The starting design was an 86-residue minibinder with two helices and a C-terminal loop. It lay across the C-terminal domain of a bacterial iron-containing alcohol dehydrogenase-like protein, which it touched with all three segments.

Target: MDAVCHLLEPYFNGPDPNTPLQDRMAEGLIRIIMDATEICIKDPEDYEARATMMWASSLALCGLTKAGVGHHHFPVHLIEHAVSVLFSVAHGAGLAALLPGWMSWRAHDHPKKPAQFGERIWGISGKDLSEKAEAGIDALRSWFDSIGCPKSLSDIGIRNEDHERLAENAMLQAEIWGISNTYSVENIKAVLAYCQS

Starting binder: GGIDFKELQKQLMRKTSLYEKLVDLLIEYGKLRVKNKPKDKKLMKKIMKEIKKTSKEMKKTYRKISKIFFGFPLPPPNENSPGPFN

Computed backbone of the complex, before any changes:
Amino acid sequence: MDAVCHLLEPYFNGPDPNTPLQDRMAEGLIRIIMDATEICIKDPEDYEARATMMWASSLALCGLTKAGVGHHHFPVHLIEHAVSVLFSVAHGAGLAALLPGWMSWRAHDHPKKPAQFGERIWGISGKDLSEKAEAGIDALRSWFDSIGCPKSLSDIGIRNEDHERLAENAMLQAEIWGISNTYSVENIKAVLAYCQS
Amino acid sequence: GGIDFKELQKQLMRKTSLYEKLVDLLIEYGKLRVKNKPKDKKLMKKIMKEIKKTSKEMKKTYRKISKIFFGFPLPPPNENSPGPFN
Repeated sequence: MDAVCHLLEPYFNGPDPNTPLQDRMAEGLIRIIMDATEICIKDPEDYEARATMMWASSLALCGLTKAGVGHHHFPVHLIEHAVSVLFSVAHGAGLAALLPGWMSWRAHDHPKKPAQFGERIWGISGKDLSEKAEAGIDALRSWFDSIGCPKSLSDIGIRNEDHERLAENAMLQAEIWGISNTYSVENIKAVLAYCQS
Repeated sequence: GGIDFKELQKQLMRKTSLYEKLVDLLIEYGKLRVKNKPKDKKLMKKIMKEIKKTSKEMKKTYRKISKIFFGFPLPPPNENSPGPFN
């Protein structure tokens, strides 16, 4: 999950809307990671699928797919550290619970890259960018279910009344990371509302 | 000629290891900060030192990886941040 989040966050929120090379690299790694994950679930001892997963995950985490895209932020990873601190949830599970809701939050006002994700990763067709984006994000939610990952905060026992203290803790994490000027309790709470269910 | 894939693999594994360490350090620091016990103040300072050291090594490793891949080092995406994304 960490590798998939590292690929999708810059893809969805990168400041440059015209990054065709970086987009294609990320899409290729996402597809490869998803395919290898499915093989490893069926046969955990499959050497080729495990080797593919190691290479693709290492490339996803190294940062090369976001070379030249400009300064960008990892809001899912930021909020997830608050989840891990306050709820002792495994890092990958916390990321999985936050990622689809954050993607929906981003797609609400910026549907172009989310629609491209739906079209290129999931083969979703149509004319409406918002509909393609929503369908692609829902396909990701279904895929998370199929591999046993949480897809929402409710899946890991987080409730609406927890959102304020999560947002406050995420701001403390943002201070440690030196990026607190990009976030507020209010915009983090808006994201959390999309992630609840 | 071509890319030294053995060295690339070594540096990719190193960066992955440093990233995992930094995530663990940041979460541990965050848990201690929430508890805010006076007896943990010295430990928290030690962990913050290790966060900064680990972050510095991640930035170095990114420059090595980009040099292998492109023939010259690239600046990390968030060079001024000790966060986990360099």

Binder helix 1 ran from target W55, past D2 and H81, to L172. Helix 2 covered target C62 and L64, and the loop folded against target W177, with binder F85 also reaching target H6, F74 and H77. All structures and binding effects here are predictions and may be mistaken. Each trial modified the best design so far, called the reference.

Trial 1 was L26N/P82V. Binder L26 had packed against target H81 and W177, and P82 against W177. The modelled interface improved, and the pair became the reference. N26 hydrogen-bonded to target Q173 and W177, while V82 maintained the tryptophan contact. An amide may suit this partly polar site, although neither substitution was tested alone.

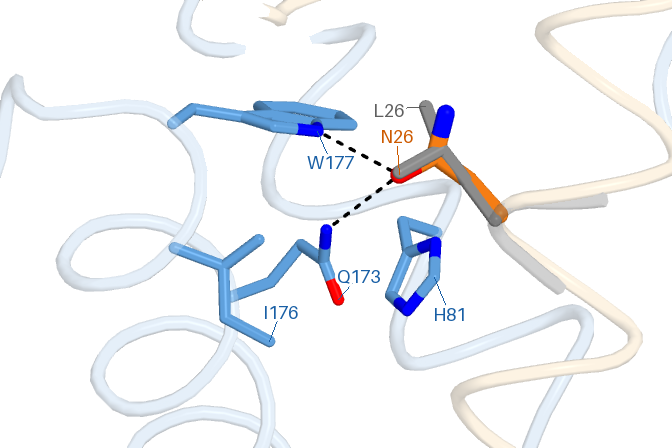
L26N beside target H81, Q173, I176 and W177, with the old side chain gray, the new one orange and target residues blue. Throughout, dashed lines are the polar contacts of just the one model drawn; a bond that most other predictions lack is treated as absent in the text.

Trial 2 made K15S/P77D/V82L/G83S. K15 had hydrogen-bonded to the backbone of target L61 and C62, P77 had rested on target H72, and V82 and, faintly, G83 had touched target W177. This was a better predicted binder, so all four were carried forward. D77 formed a salt bridge with target K66, L82 made a backbone-to-backbone hydrogen bond with W177, and S83 packed on that residue. These gains in the loop plausibly outweighed the bonds given up at position 15 and elsewhere.

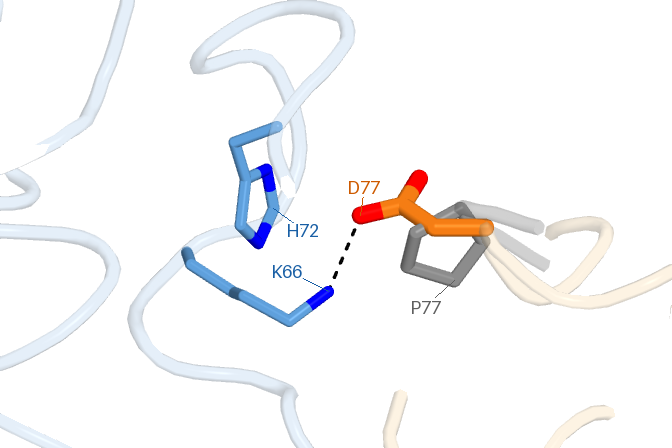
P77D with target K66 and H72.

In trial 3, Y62R replaced a helix 2 tyrosine that lay against target C62 and L64. The design ranked worse. Arginine found a hydrogen bond to the target L61 backbone but lost both packing contacts, suggesting that a flexible, charged chain covered this nonpolar patch less well than a ring.

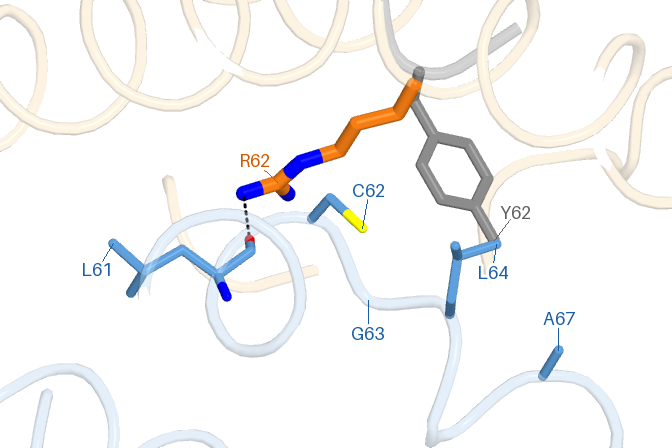
Y62R near target L61, C62 and L64.

Trial 4, L12E, changed a leucine nestled among target W55, S58, L59 and C62. Predicted binding was much weaker. Glutamate retained only the S58 contact. The likely cost was twofold: lost hydrophobic packing, and a carboxylate placed where no positive partner compensated for shedding its water.

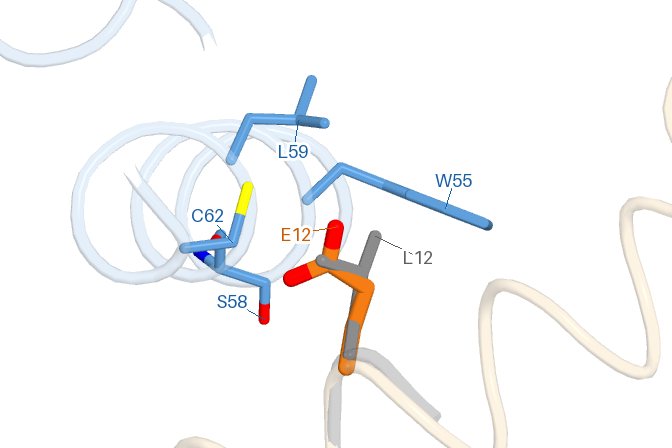
L12E among target W55, S58, L59 and C62.

Trial 5 tested S81N at a loop serine that only grazed target W177. The design ranked better and became the reference. N81 packed against target G178 and I179, and the backbone of binder N86 gained a hydrogen bond to target H6. The longer side chain probably helped seat the loop, even though helix 1 lost a few contacts, including N26's bond to target Q173.

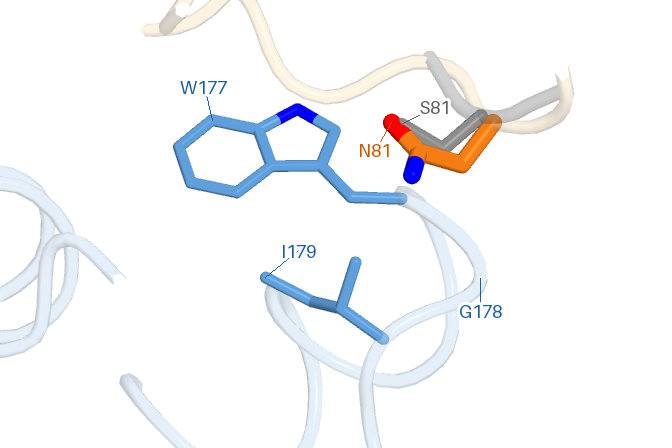
S81N alongside target W177, G178 and I179.

Trial 6 combined Y62I/F70I/S83I/N86M. The two aromatics had covered target C62, L64 and A67, S83 had brushed target W177 and I179, and N86 had hydrogen-bonded to target H6 and C62. The modelled interface deteriorated sharply. I62 held only C62, and the other three made no lasting target contact. Hydrophobicity alone apparently could not replace the reach of the rings or the bonds at the terminus.

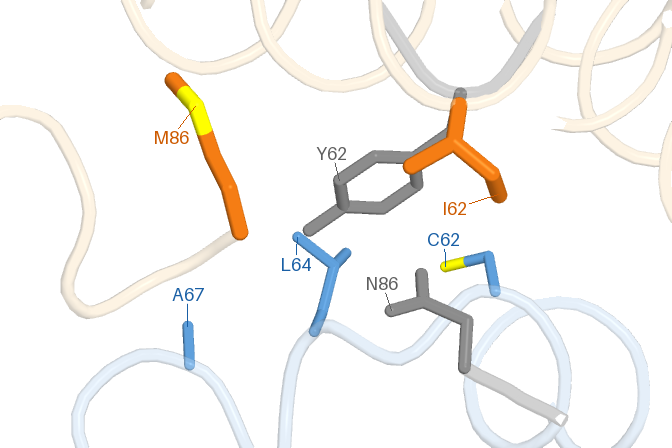
N86M and Y62I near target C62, L64 and A67, with the old binder laid onto the new pose.

Trial 7 was K31R/R33N/V34F/S66F. On the target, K31 had contacted V85, R33 had lain along L172 and I176, V34 had met L86, and S66 had skimmed L64. The result was a far poorer predicted binder. R31 added a hydrogen bond to the target S84 backbone, but the phenylalanines gained little and N33 hardly reached I176. Shortening residue 33 may have mattered, as may the loss of binder D77's salt bridge.

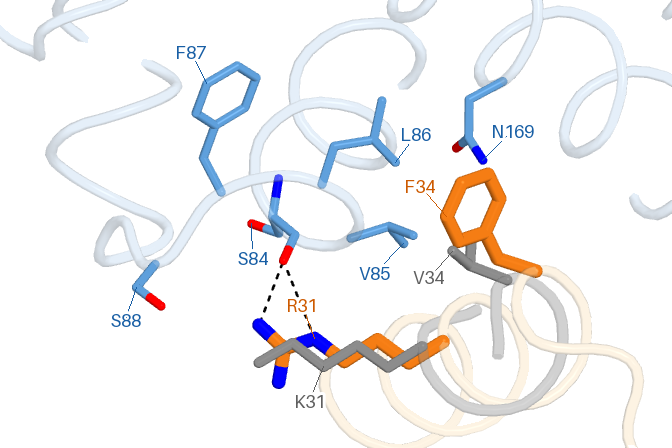
K31R and V34F near target S84, V85 and L86.

In trial 8, Y62L/F85I altered the tyrosine over target C62 and L64 and the phenylalanine touching target H6, F74, H77 and W177. Predicted binding was weaker. Binder L62 no longer reached L64, and I85 no longer reached W177. Both smaller side chains seemed too short to span their sites, though their separate costs are unknown.

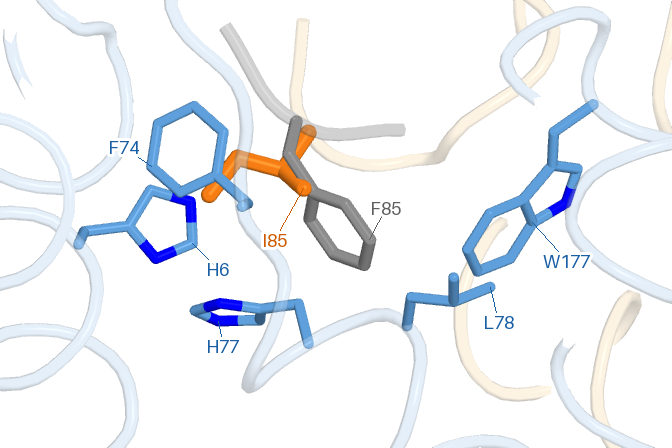
F85I among target H6, F74, H77 and W177.

Trial 9, F69M/L82F, changed a residue packed on target L64 and the leucine that both packed and hydrogen-bonded with target W177. It ranked far worse. M69 still met L64, but F82 lost the backbone bond and scarcely touched W177. Binder D77's salt bridge also disappeared, so the bulky ring may have displaced the loop.

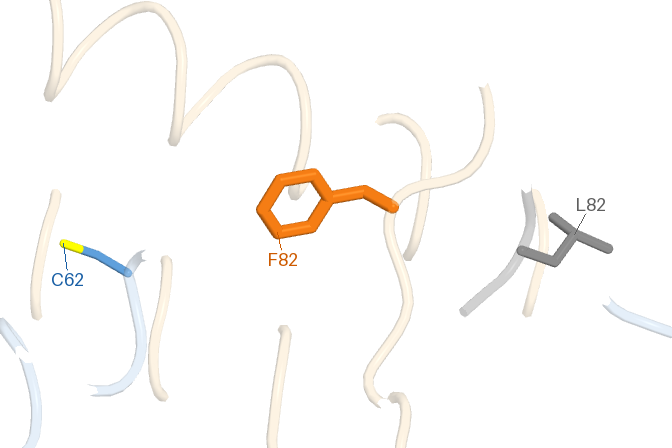
L82F with target C62, the old binder laid onto the new pose.

Trial 10 introduced L8Y/K31H/D77A/N86L. L8 had no regular partner, K31 lay on target V85, D77 bonded to target K66 and H72, and N86 to target H6 and C62. The modelled interface deteriorated greatly. Y8 made only glancing contacts and H31 gained a bond to the V85 backbone, while A77 and binder L86 lost the polar links of their predecessors. Removing those loop attachments is a plausible explanation.

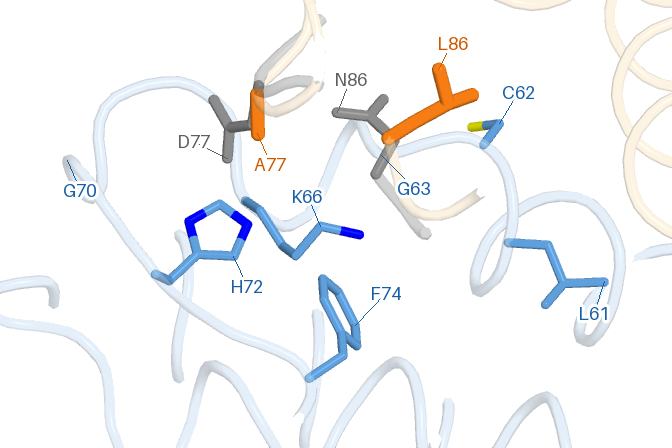
N86L and D77A near target C62, K66 and H72.

Trial 11 was Y19H/N26M/D77N/S83L. Y19 had hydrogen-bonded to target D2, N26 to target W177, and D77 to target H72 alongside its K66 salt bridge; S83 had made only light contact. Predicted binding was considerably weaker. H19 preserved the D2 bond and L83 packed on W177, but M26 traded its hydrogen bond for packing, and neutral N77 bonded only to the K66 backbone. The polar losses may have outweighed the added nonpolar contact.

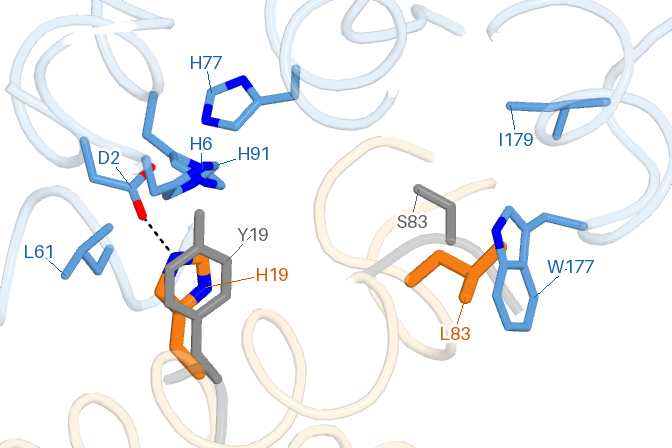
Y19H and S83L with target D2, H6, L61 and W177.

Trial 12, F5W, enlarged a helix 1 ring that just brushed target W55. The ranking was essentially unchanged, and the reference stayed. Tryptophan touched W55 just as lightly, presumably because this position was too peripheral for extra size to count.

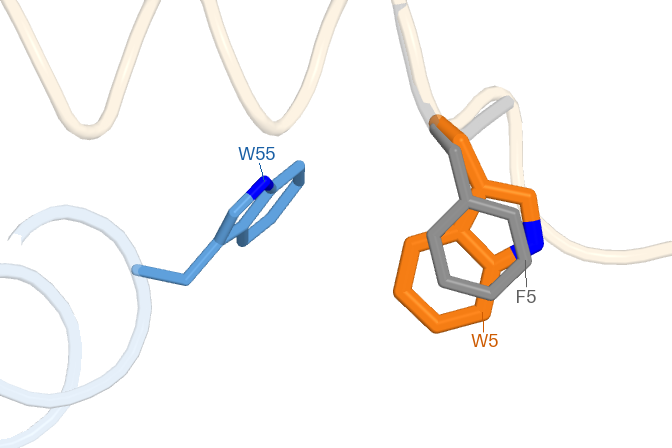
F5W next to target W55.

Trial 13 paired M13H/Y62K, at residues that had packed on target M54 and on target C62 and L64, respectively. This was a poorer predicted binder. H13 lost steady contact with the target, and K62 held only C62. Like arginine, isoleucine and leucine, lysine failed to keep L64, which supported a need for the ring's breadth.

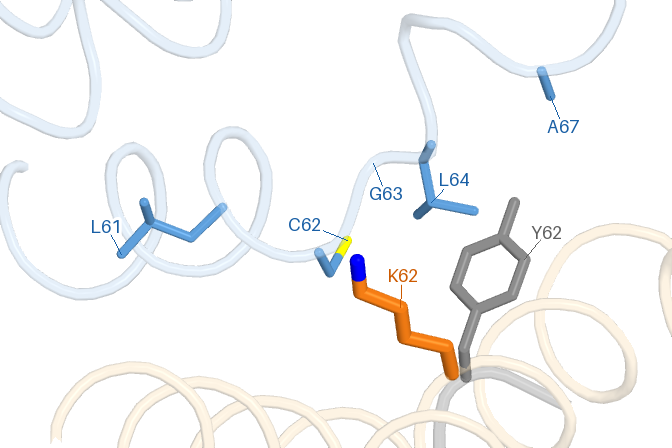
Y62K near target L61, C62 and L64.

Trial 14 made Y19F/R33F/L82I/S83L. Y19 had bonded to target D2 and packed on L61, R33 had contacted target L172 and I176, and L82 and, loosely, S83 had met target W177. The design ranked much worse. No reliable binding arrangement emerged, so contacts could not explain the result. Phenylalanine lacks the hydroxyl that could bond to D2, but that was only one possible cause.

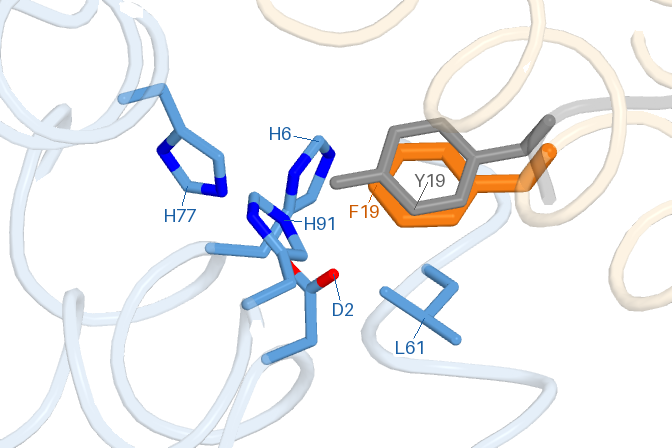
Y19F with target D2, H6 and L61.

Trial 15 was R33I/M48F/N81D/S83F. On the target, R33 had packed against L172 and I176 and N81 against G178 and I179, while M48 had grazed I176 and S83 had grazed W177 and I179. The modelled interface deteriorated markedly. Both phenylalanines packed on W177, but binder N26 lost its hold there; I33 kept only I176, and D81 hardly touched I179. The added rings may have crowded out a more useful interaction.

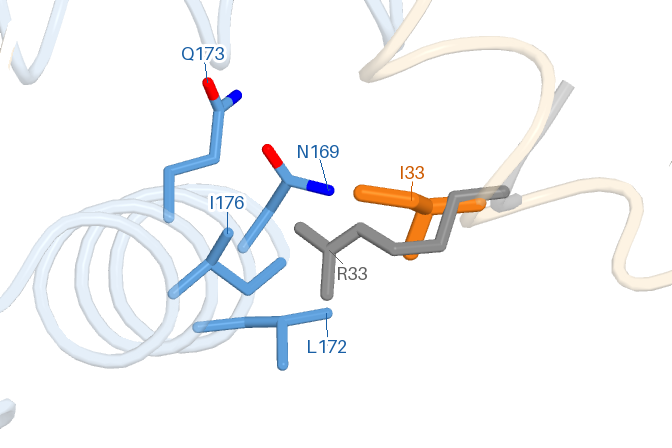
R33I near target L172, Q173 and I176.

Trial 16 combined L8N/M13K/R33A/F85Q. L8 had no steady partner, M13 lay on target M54, R33 on target L172 and I176, and F85 in the aromatic cluster around target F74. Predicted binding was far weaker. The binder could not be placed with confidence, leaving no contacts to interpret. Stripping nonpolar surface from three contact sites at once may have been too much.

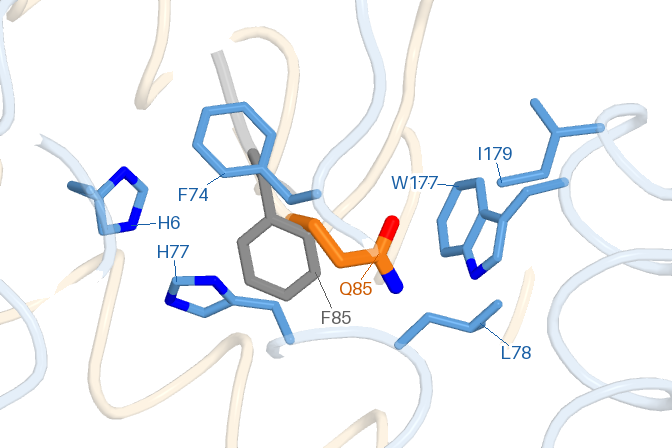
F85Q among target H6, F74, H77 and W177.

Trial 17, M13I/L82F, changed the methionine on target M54 and the leucine bonded to target W177. It was a much poorer predicted binder. I13 made no consistent contact, and F82 again lost the backbone bond and most of its packing. The repeat of trial 9's pattern cast suspicion on phenylalanine here, although it was never tested alone.

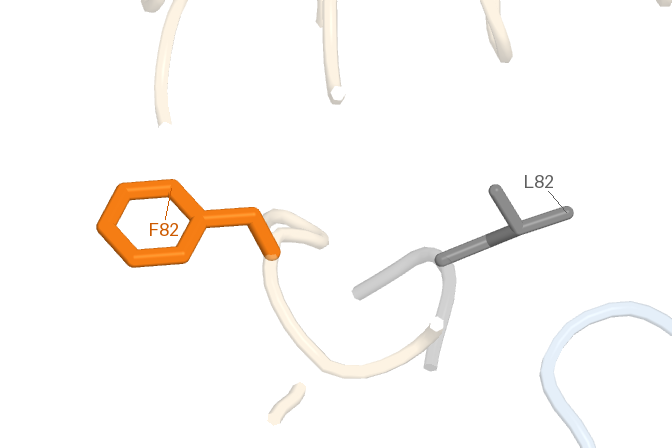
L82F, with the old binder laid onto the new pose and no target residue close enough to be drawn.

The best design was the reference from trial 5, carrying K15S/L26N/P77D/S81N/P82L/G83S relative to the start. It ranked far better than the starting design, and its interface was predicted with confidence.

Final binder: GGIDFKELQKQLMRSTSLYEKLVDLNIEYGKLRVKNKPKDKKLMKKIMKEIKKTSKEMKKTYRKISKIFFGFPLPPDNENNLSPFN

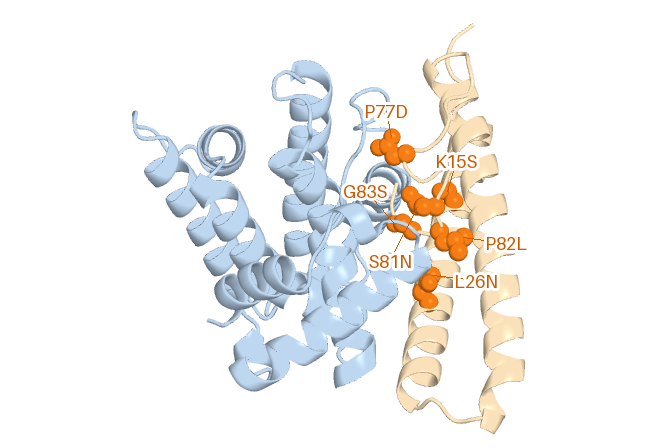
The whole final complex, target pale blue and binder pale orange, with side chains that differ from the start as orange spheres.

Against this target, the predictions favored hydrophobic coverage of the W55 to L64 stretch, with leucine at binder position 12 and tyrosine at 62. Single substitutions supported both choices, as they did asparagine at 81 against target G178 and I179.

The remaining preferences came from combined substitutions and were less certain. Target W177 was best served by a hydrogen-bonding amide at binder 26, leucine at 82 and phenylalanine at 85. The predictions also favored aspartate at binder 77 facing target K66, asparagine at 86 bonding to the target C62 backbone, and long side chains at 13 and 33, with tyrosine retained at 19 opposite target D2. They argued against charge on the nonpolar patch, smaller replacements for the contacting rings, extra bulk around W177, and trading the loop's polar links for hydrophobic side chains.